Target, a Rieske domain-containing protein from Apibacter: MIKKNINLFLFFLIFSLFTHCTNGDKTISCFPNTSINVALDLGLPSNQNLASINGYVYVPAGPLSGTRGLIVINTSQGFVAYDRNAPHICPSESSTLEVVDDFYILCPDDGAQWLFNGQPIGDKAAGRPPKSYPAQLIGNMVYINYN

Starting antibody Fv, heavy and light variable domains: VH: EVQLVESGGGLIQPGGSLRLSCVVSGFTFSSSAISWIRQAPGKGLEWVSVIYSDDRTNYADSVKGRFTISRDSSQNTLYLQMNSLRAEDTAVYYCARSKYHLDAWGQGTLVTVSS VL: DIQMTQSPSPLSASVGDRVTITCQASQDIYRLLNWYQQKPGKAPKLLIHDASRLLAGVPSRFSGSGSGTDFTFTISSLQPEDIATYYCQQTVKLRYTFGGGTKVEIK

This is the structural model for those sequences.
């Protein structure tokens, strides 16, 4: 009885912390809201870089691939997919994210940088990671889906 | 051709104010960050301030609260308003374009702060 | 702020010599370091960005390497036109900082 009541109390405290809506939006208000539905065949020459760790490809902009396209990276922790719209400034050609030296992600507009795991380097992005989408390898295909 | 041309330097007394201008051409002013960098006579380079394409700004601690960076996109001109000038502000002031590194520089304008 | 320490300063060398300049950051800056050349009376010119990437039009005798806190700039065969002061600069933090500079002279 006492152990069960303590667990319920701790559960309510933890649940209250998780239900508070604080700084959950990591992109700015002008960030495009798009659905993502992309499949990448690793057997195609254009996608062969994804077979190597830290290999990446760009997915062109489109109705289901974001207004500036995607960066898809094969990291040591699995595949990741990032929206090429920068998370911290309104979309433009100069704010479209790029990969540099198979090493980091760059916003050319202001020099904001991120590691491939989305961690900001320095303070230029005010702690905002790139917008990420679920990416899953099934067979020889990488699927990226988001609604 | 990308060009940046600074002006407005001169001799000023300590505590005085001065406004520098940087006129740019050959690139889209509203799509680039632009910085002020200074170099005291015989010394190295010191970054002073930056303004980004969305008008976010940042300053070196040595000038924060005294200097204000701004721009007028209709005139392709960057400004540095310098107030409460000190002898240690004596330097050549450069403006430089920064997409993500300082890849184009003006030739500088000299500011001398002396009594 | 990230402190950037360059050495040597100054440096004298003969035409044709291999010249090496080092730059040390006070904290990890990954590969996010630039090298600039400044000739007397002139504005600085960017030569190398992200530690090792030469800008278009920069002679191949210039090179850069390093990551983390320790970086090296090399002129493989010094030419008379390479007389200048060379600066490193970190690009990790918004408040960019430069090394103190290395003046390269022909002896």
């Amino acid at each position: 009885m006492i152990k069960k009541n303590i667990n319920l109390f701790l559960f309510f405290l933890i649940f209250s912390l998780f239900t508070h809506c604080t700084n959950g939006d990591k992109t700015i208000s002008c960030f495009p809201n798009t659905s993502i539905n992309v499949a990448l065949d690793l057997g195609l020459p254009s996608n062969q870089n994804l077979a190597s760790i830290n290999g990446y490809v760009y997915v062109p902009a489109g109705p289901l691939s974001g207004t500036r396209g995607l960066i898809v990276i094969n990291t040591s922790q699995g595949f990741v997919a990032y929206d090429r719209n920068a998370p911290h400034i309104c979309p433009s050609e100069s704010s479209t994210l790029e990969v540099v030296d198979d090493f980091y992600i760059l916003c050319p507009d202001d020099g904001a940088q991120w590691l491939f795991n989305g961690q900001p380097i320095g303070d230029k992005a005010a702690g905002r990671p790139p917008k990420s989408y679920p990416a899953q390898l099934i067979g020889n295909m990488v699927y990226i889906n988001y609604n | 051709e990308v060009q940046l041309v600074e002006s407005g330097g001169g001799l000023i007394q300590p505590g005085g104010s001065l406004r520098l201008s940087c006129v740019v051409s050959g690139f889209t002013f509203s799509s680039s960050a632009i910085s002020w960098i200074r170099q005291a006579p015989g010394k190295g380079l010191e970054w002073v301030s930056v303004i980004y394409s969305d008008d976010r700004t940042n300053y070196a601690d040595s000038v924060k609260g005294r200097f204000t960076i701004s721009r007028d996109s209709s005139q392709n001109t960057l400004y540095l308003q310098m107030n409460s000038l000190r002898a240690e502000d004596t330097a050549v002031y450069y403006c430089a374009r920064s997409k993500y590194h300082l890849d184009a520089w003006g030739q500088g304008t000299l500011v001398t702060v002396s009594s | 702020d990230i402190q950037m320490t360059q050495s040597p300063s100054p440096l004298s060398a003969s035409v044709g010599d291999r010249v090496t300049i080092t730059c040390q950051a006070s904290q990890d800056i990954y590969r996010l370091l630039n090298w600039y050349q400044q000739k007397p009376g002139k504005a600085p010119k960017l030569l190398i960005h992200d530690a090792s990437r030469l800008l278009a039009g920069v002679p191949s005798r210039f090179s850069g390497s390093g990551s983390g806190t320790d970086f090296t700039f090399t002129i493989s065969s010094l030419q008379p036109e390479d007389i200048a002061t060379y600066y490193c600069q970190q690009t990790v933090k918004l408040r960019y900082t430069f090394g103190g500079g290395t003046k390269v002279e022909i002896k």

The site spans target strands carrying Y104, L106, G111 and Q113, and loops carrying I89, D101, D109, D110 and I121 to K124. Numbering runs sequentially along each chain. Every structure and binding outcome here is computed rather than measured. Each candidate is compared with the parent, the best design so far.

For the heavy Y100H/light R31V variant, binding probably deteriorates sharply. In the parent, heavy Y100 in CDR-H3 rests against target L106, and light R31 in CDR-L1 against target F103. Both replacements are shorter and may not reach, but the candidate has no reliable pose to show which matters.

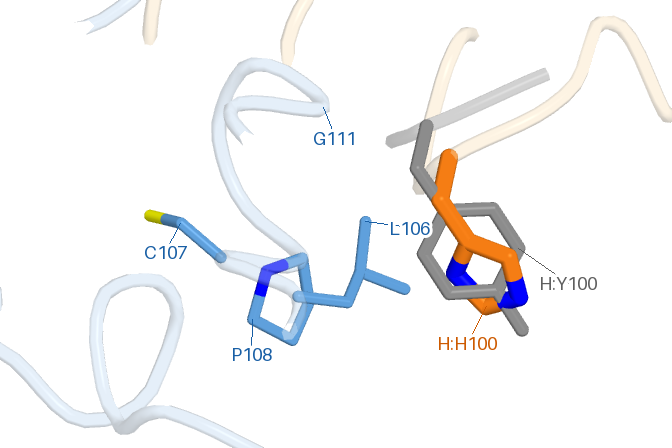
Heavy Y100H near target L106, P108 and G111, with the old side chain gray, the new one orange and target residues blue. Each close-up shows one of several predicted models, with close polar atoms joined by dashes; the text follows the consensus of the predictions, so the two can differ.

Judged against the parent, light L94H confers improved predicted binding. Histidine keeps this CDR-L3 position's backbone hydrogen bond to target D123 and its packing against D123 and K124. Light Y96 gains a hydrogen bond to K124, while heavy S31 loses its bond to target S94. A polar ring plausibly suits this charged loop better than leucine. The candidate becomes the parent.

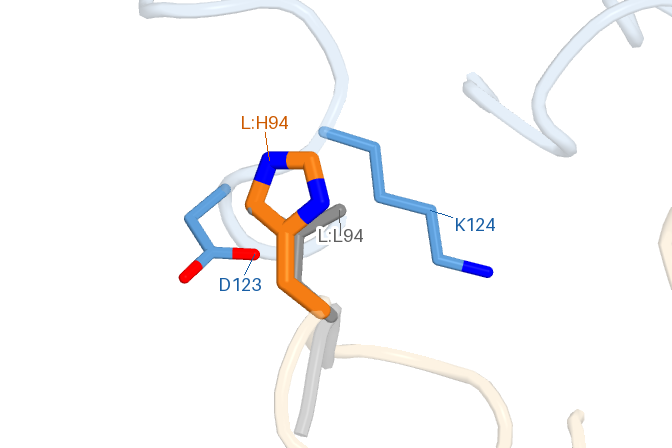
Light L94H beside target D123 and K124.

Logged heavy K99H/light H94L. Predicted affinity: much worse, with no dependable pose. In the parent, heavy K99 in CDR-H3 makes a backbone-to-backbone hydrogen bond with target G111. Light H94L merely restores the starting leucine, so suspicion falls on K99H, which may disturb the loop's shape.

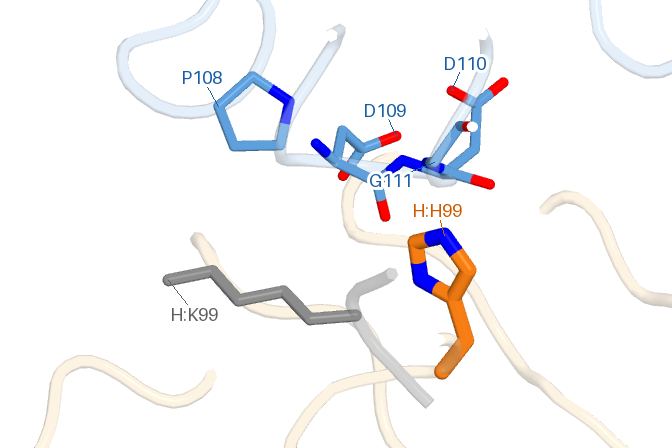
Heavy K99H near target D109, D110 and G111.

Heavy Y52H/S53H appears highly detrimental to predicted binding. In the parent's CDR-H2, Y52 lies against target D110 and S53 hydrogen-bonds to target D109. Adjacent histidines may fit this acidic loop poorly, though the uncertain pose leaves the cause open.

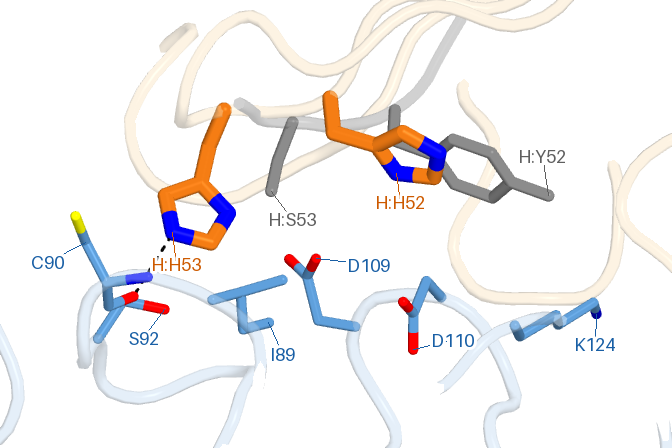
Heavy Y52H/S53H near target D109 and D110.

Next is light R53K/K93N, whose modelled binding is stronger than the parent's. Lysine at light 53 in CDR-L2 preserves the salt bridge to target D101. Asparagine at light 93 in CDR-L3 still touches target D123 and adds a hydrogen bond to its backbone, while light Y30 loses contact with target F103. The new bond may explain the gain, but neither substitution is tested alone. Both carry forward.

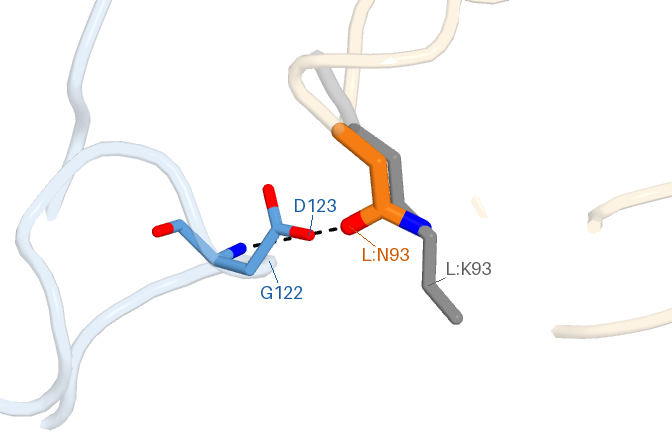
Light K93N beside target G122 and D123.

For heavy A33L/light L32M, binding probably deteriorates greatly, and no trustworthy pose emerges. The parent's heavy A33 in CDR-H1 only grazes target D109, and light L32 in CDR-L1 sits against target Q113. Leucine may crowd the former position, or flexible methionine may fit the latter poorly.

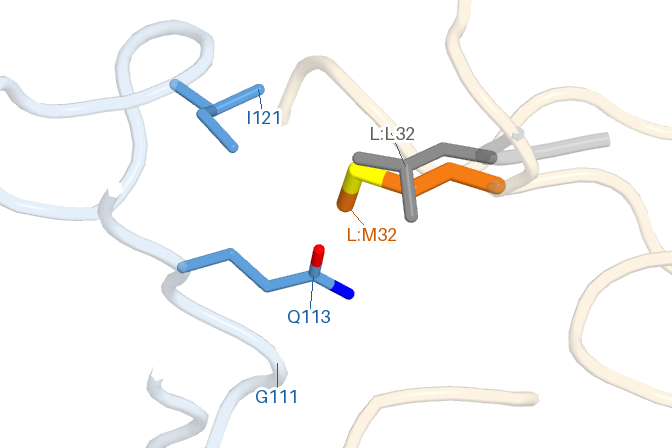
Light L32M near target Q113 and I121.

Against the parent, light L32D confers greatly diminished predicted binding. The leucine that meets target Q113 becomes a short, charged side chain, and the pose becomes uncertain. The likely cost is lost packing and a carboxylate partly shielded from water.

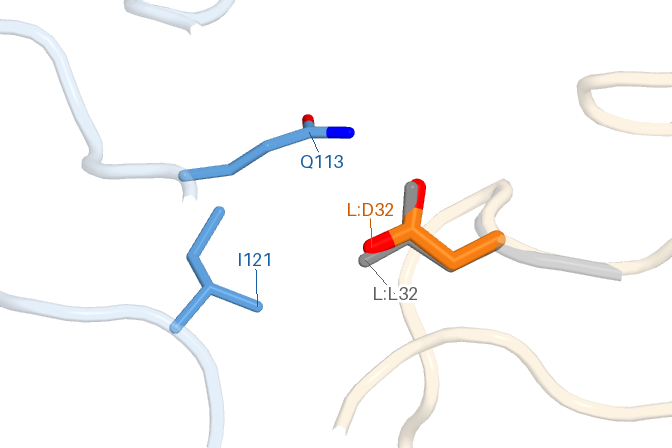
Light L32D, laid onto the parent's pose, near target Q113 and I121.

Logged heavy S31A. Predicted affinity: about the same. This CDR-H1 serine only brushes target S94 and D109, and alanine keeps the faint D109 contact. The hydroxyl seems to contribute little, and the parent stays.

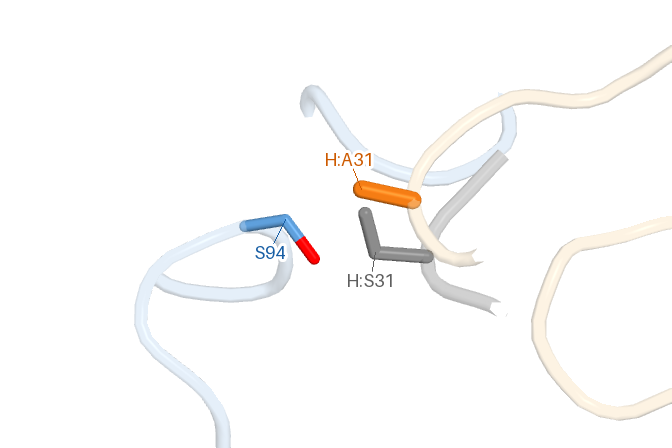
Heavy S31A near target S94.

Heavy Y100D/light Y30N appears very damaging to predicted binding, leaving no credible pose. In the parent, heavy Y100 covers target L106 and G111, while light Y30 in CDR-L1 contacts target Y104, L115 and I121. Small polar residues probably cannot replace the rings on these largely nonpolar surfaces, though the blame cannot be divided.

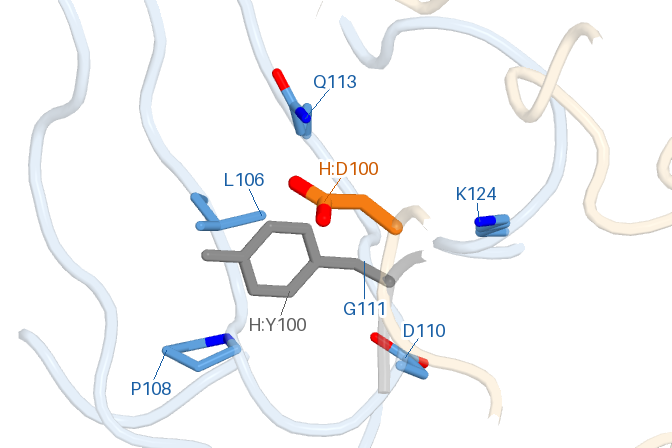
Heavy Y100D, laid onto the parent's pose, near target L106, D110 and G111.

The heavy Y52A/light K53I candidate is predicted to bind far more weakly than the parent. Alanine removes the ring that lies against target D110, and isoleucine cannot form a salt bridge with target D101. Either loss could matter, and the pose is too uncertain to say more.

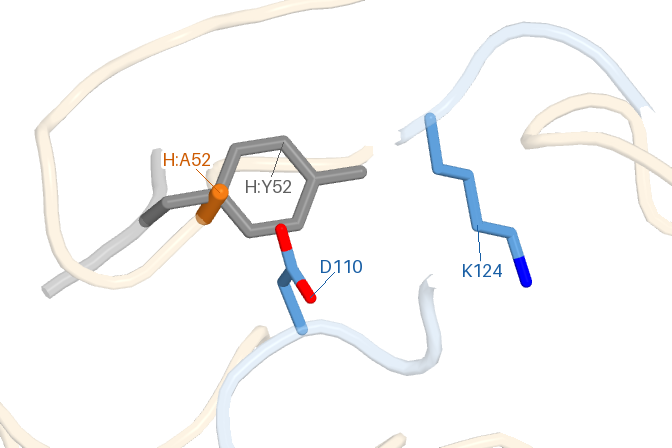
Heavy Y52A near target D110 and K124.

For light N93D, binding probably deteriorates. Aspartate gives up the hydrogen bond to the target D123 backbone and places a negative charge near that acidic residue. Neighboring contacts shift: light V92 gains a backbone bond to target K124 and light H94 a bond to D123, but H94's packing and light Y96's bond with K124 are lost. Charge repulsion is a plausible cause.

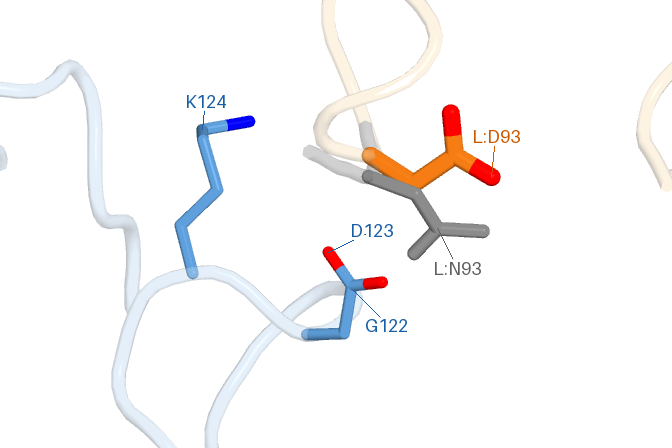
Light N93D beside target G122, D123 and K124.

Relative to the parent, light Y96E confers improved computed binding. This CDR-L3 tyrosine touches and hydrogen-bonds to target K124, whereas glutamate forms a salt bridge with it. Elsewhere, light R31 gains a salt bridge to target D101 and a hydrogen bond to Q113, and heavy D54 settles against target I89. Acid seems to help here because it faces a lysine. The candidate becomes the parent.

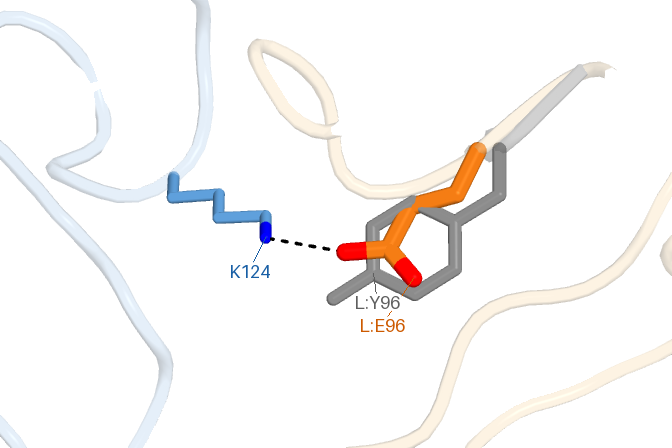
Light Y96E beside target K124.

Logged heavy Y100R. Predicted affinity: essentially maintained. Arginine keeps the contact with target L106, loses that with G111 and adds a salt bridge to target E98. Its long chain may stand in for the ring, which would fit the poor showing of candidates carrying shorter histidine or aspartate here. The parent keeps tyrosine.

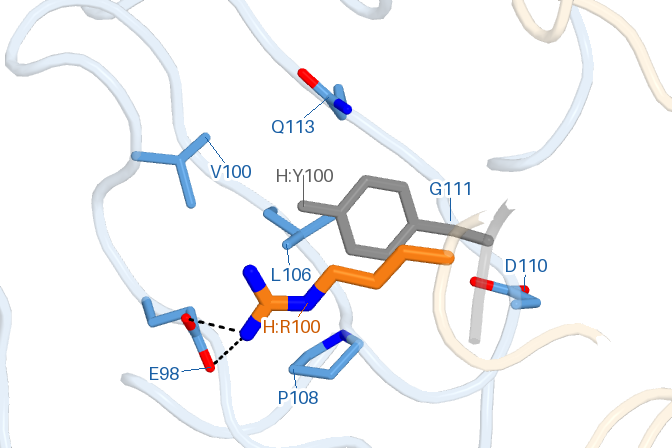
Heavy Y100R near target E98, L106 and G111.

Heavy R56S appears detrimental to predicted binding. The CDR-H2 arginine forms a salt bridge with target D110, while serine makes no lasting contact with the target. Losing that charge pair probably explains the decline.

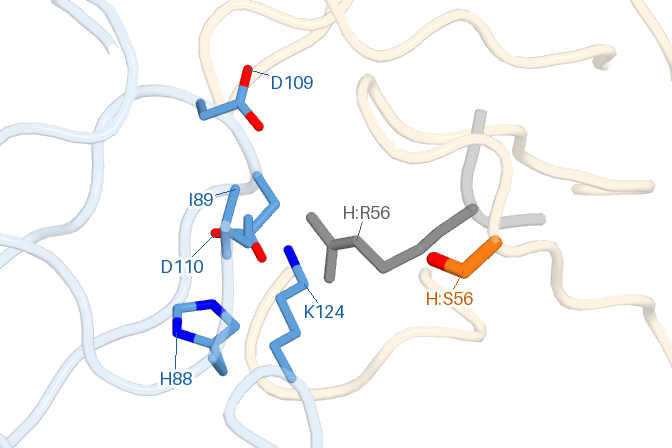
Heavy R56S near target I89, D109 and D110.

With heavy S53R, modelled binding is on par with the parent's. Serine's hydrogen bond to target D109 gives way to a salt bridge and packing there, plus hydrogen bonds to target S92 and S94. The richer contacts bring no clear gain, perhaps because ordering and desolvating arginine offsets them. Serine stays.

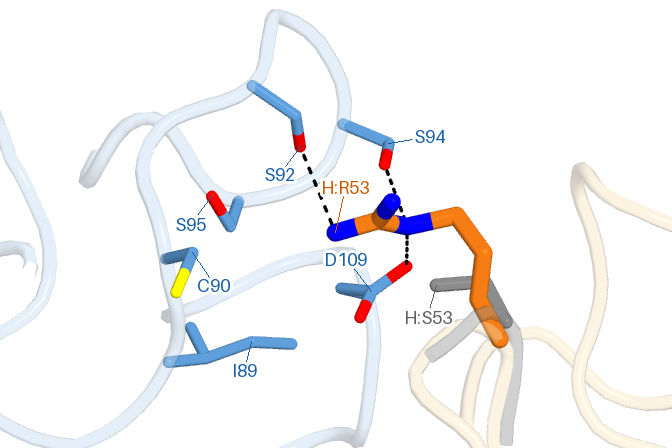
Heavy S53R near target S92, S94 and D109.

For heavy Y52K/light N93D, binding probably deteriorates severely. Lysine scarcely reaches target D110, where tyrosine sat closely, and heavy R56 loses its salt bridge to D110. Light D93 again trades a hydrogen bond for like-charge proximity to target D123. N93D alone was unfavorable in an earlier parent, and the larger drop here suggests that losing the ring adds to the cost.

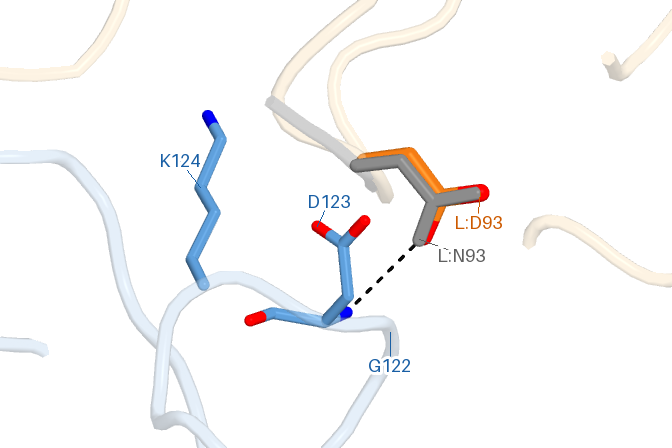
Light N93D beside target G122, D123 and K124.

Compared with the parent, heavy D54H confers no clear change in predicted binding. The CDR-H2 aspartate rests against target I89, whereas histidine only skims I89 and C90, and heavy R56 picks up contact with I89. That exchange may balance out, and the parent stays.

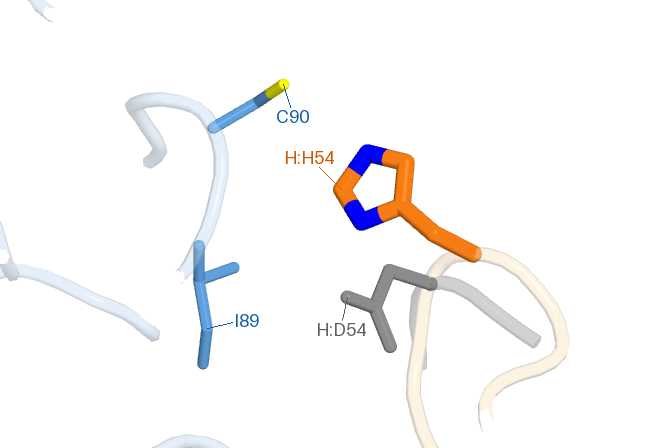
Heavy D54H near target I89 and C90.

The best design carries light R53K/K93N/L94H/Y96E with the heavy chain unchanged. It is predicted to bind far better than the start, with a confidently modelled interface.

Final sequence: VH: EVQLVESGGGLIQPGGSLRLSCVVSGFTFSSSAISWIRQAPGKGLEWVSVIYSDDRTNYADSVKGRFTISRDSSQNTLYLQMNSLRAEDTAVYYCARSKYHLDAWGQGTLVTVSS VL: DIQMTQSPSPLSASVGDRVTITCQASQDIYRLLNWYQQKPGKAPKLLIHDASKLLAGVPSRFSGSGSGTDFTFTISSLQPEDIATYYCQQTVNHRETFGGGTKVEIK

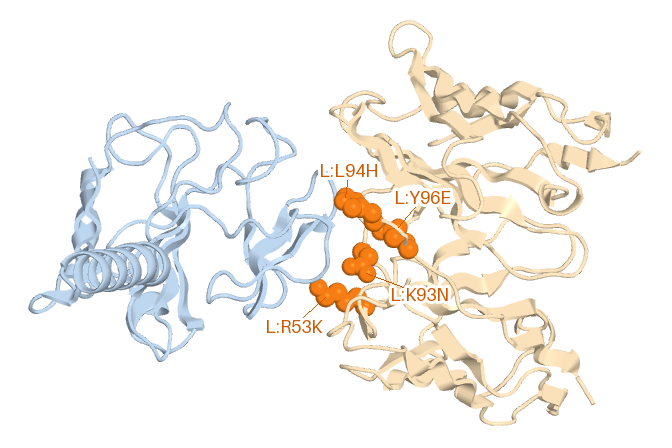
The final complex, with the target pale blue, the binder pale orange and side chains that differ from the start as orange spheres.

The predictions favor a binder that matches this target's charged loops residue by residue. Around target D123 and K124, they favor a neutral hydrogen-bonding amide at light 93, histidine at light 94 and glutamate at light 96. Target D110 is best served by arginine at heavy 56 and, on evidence from paired substitutions, tyrosine at heavy 52. Target D101 pairs with positive side chains at light 31 and 53.

Across the strands and nearby I121, the favored designs keep leucine at light 32, tyrosine at light 30 and a long side chain, tyrosine or arginine, at heavy 100. Heavy K99 also seems worth preserving, while heavy 31, 53 and 54 accept the single substitutions tried without predicted gain. The predictions disfavor acid at light 32 or facing target D123, shortening heavy R56, and paired changes that strip aromatic rings from the interface.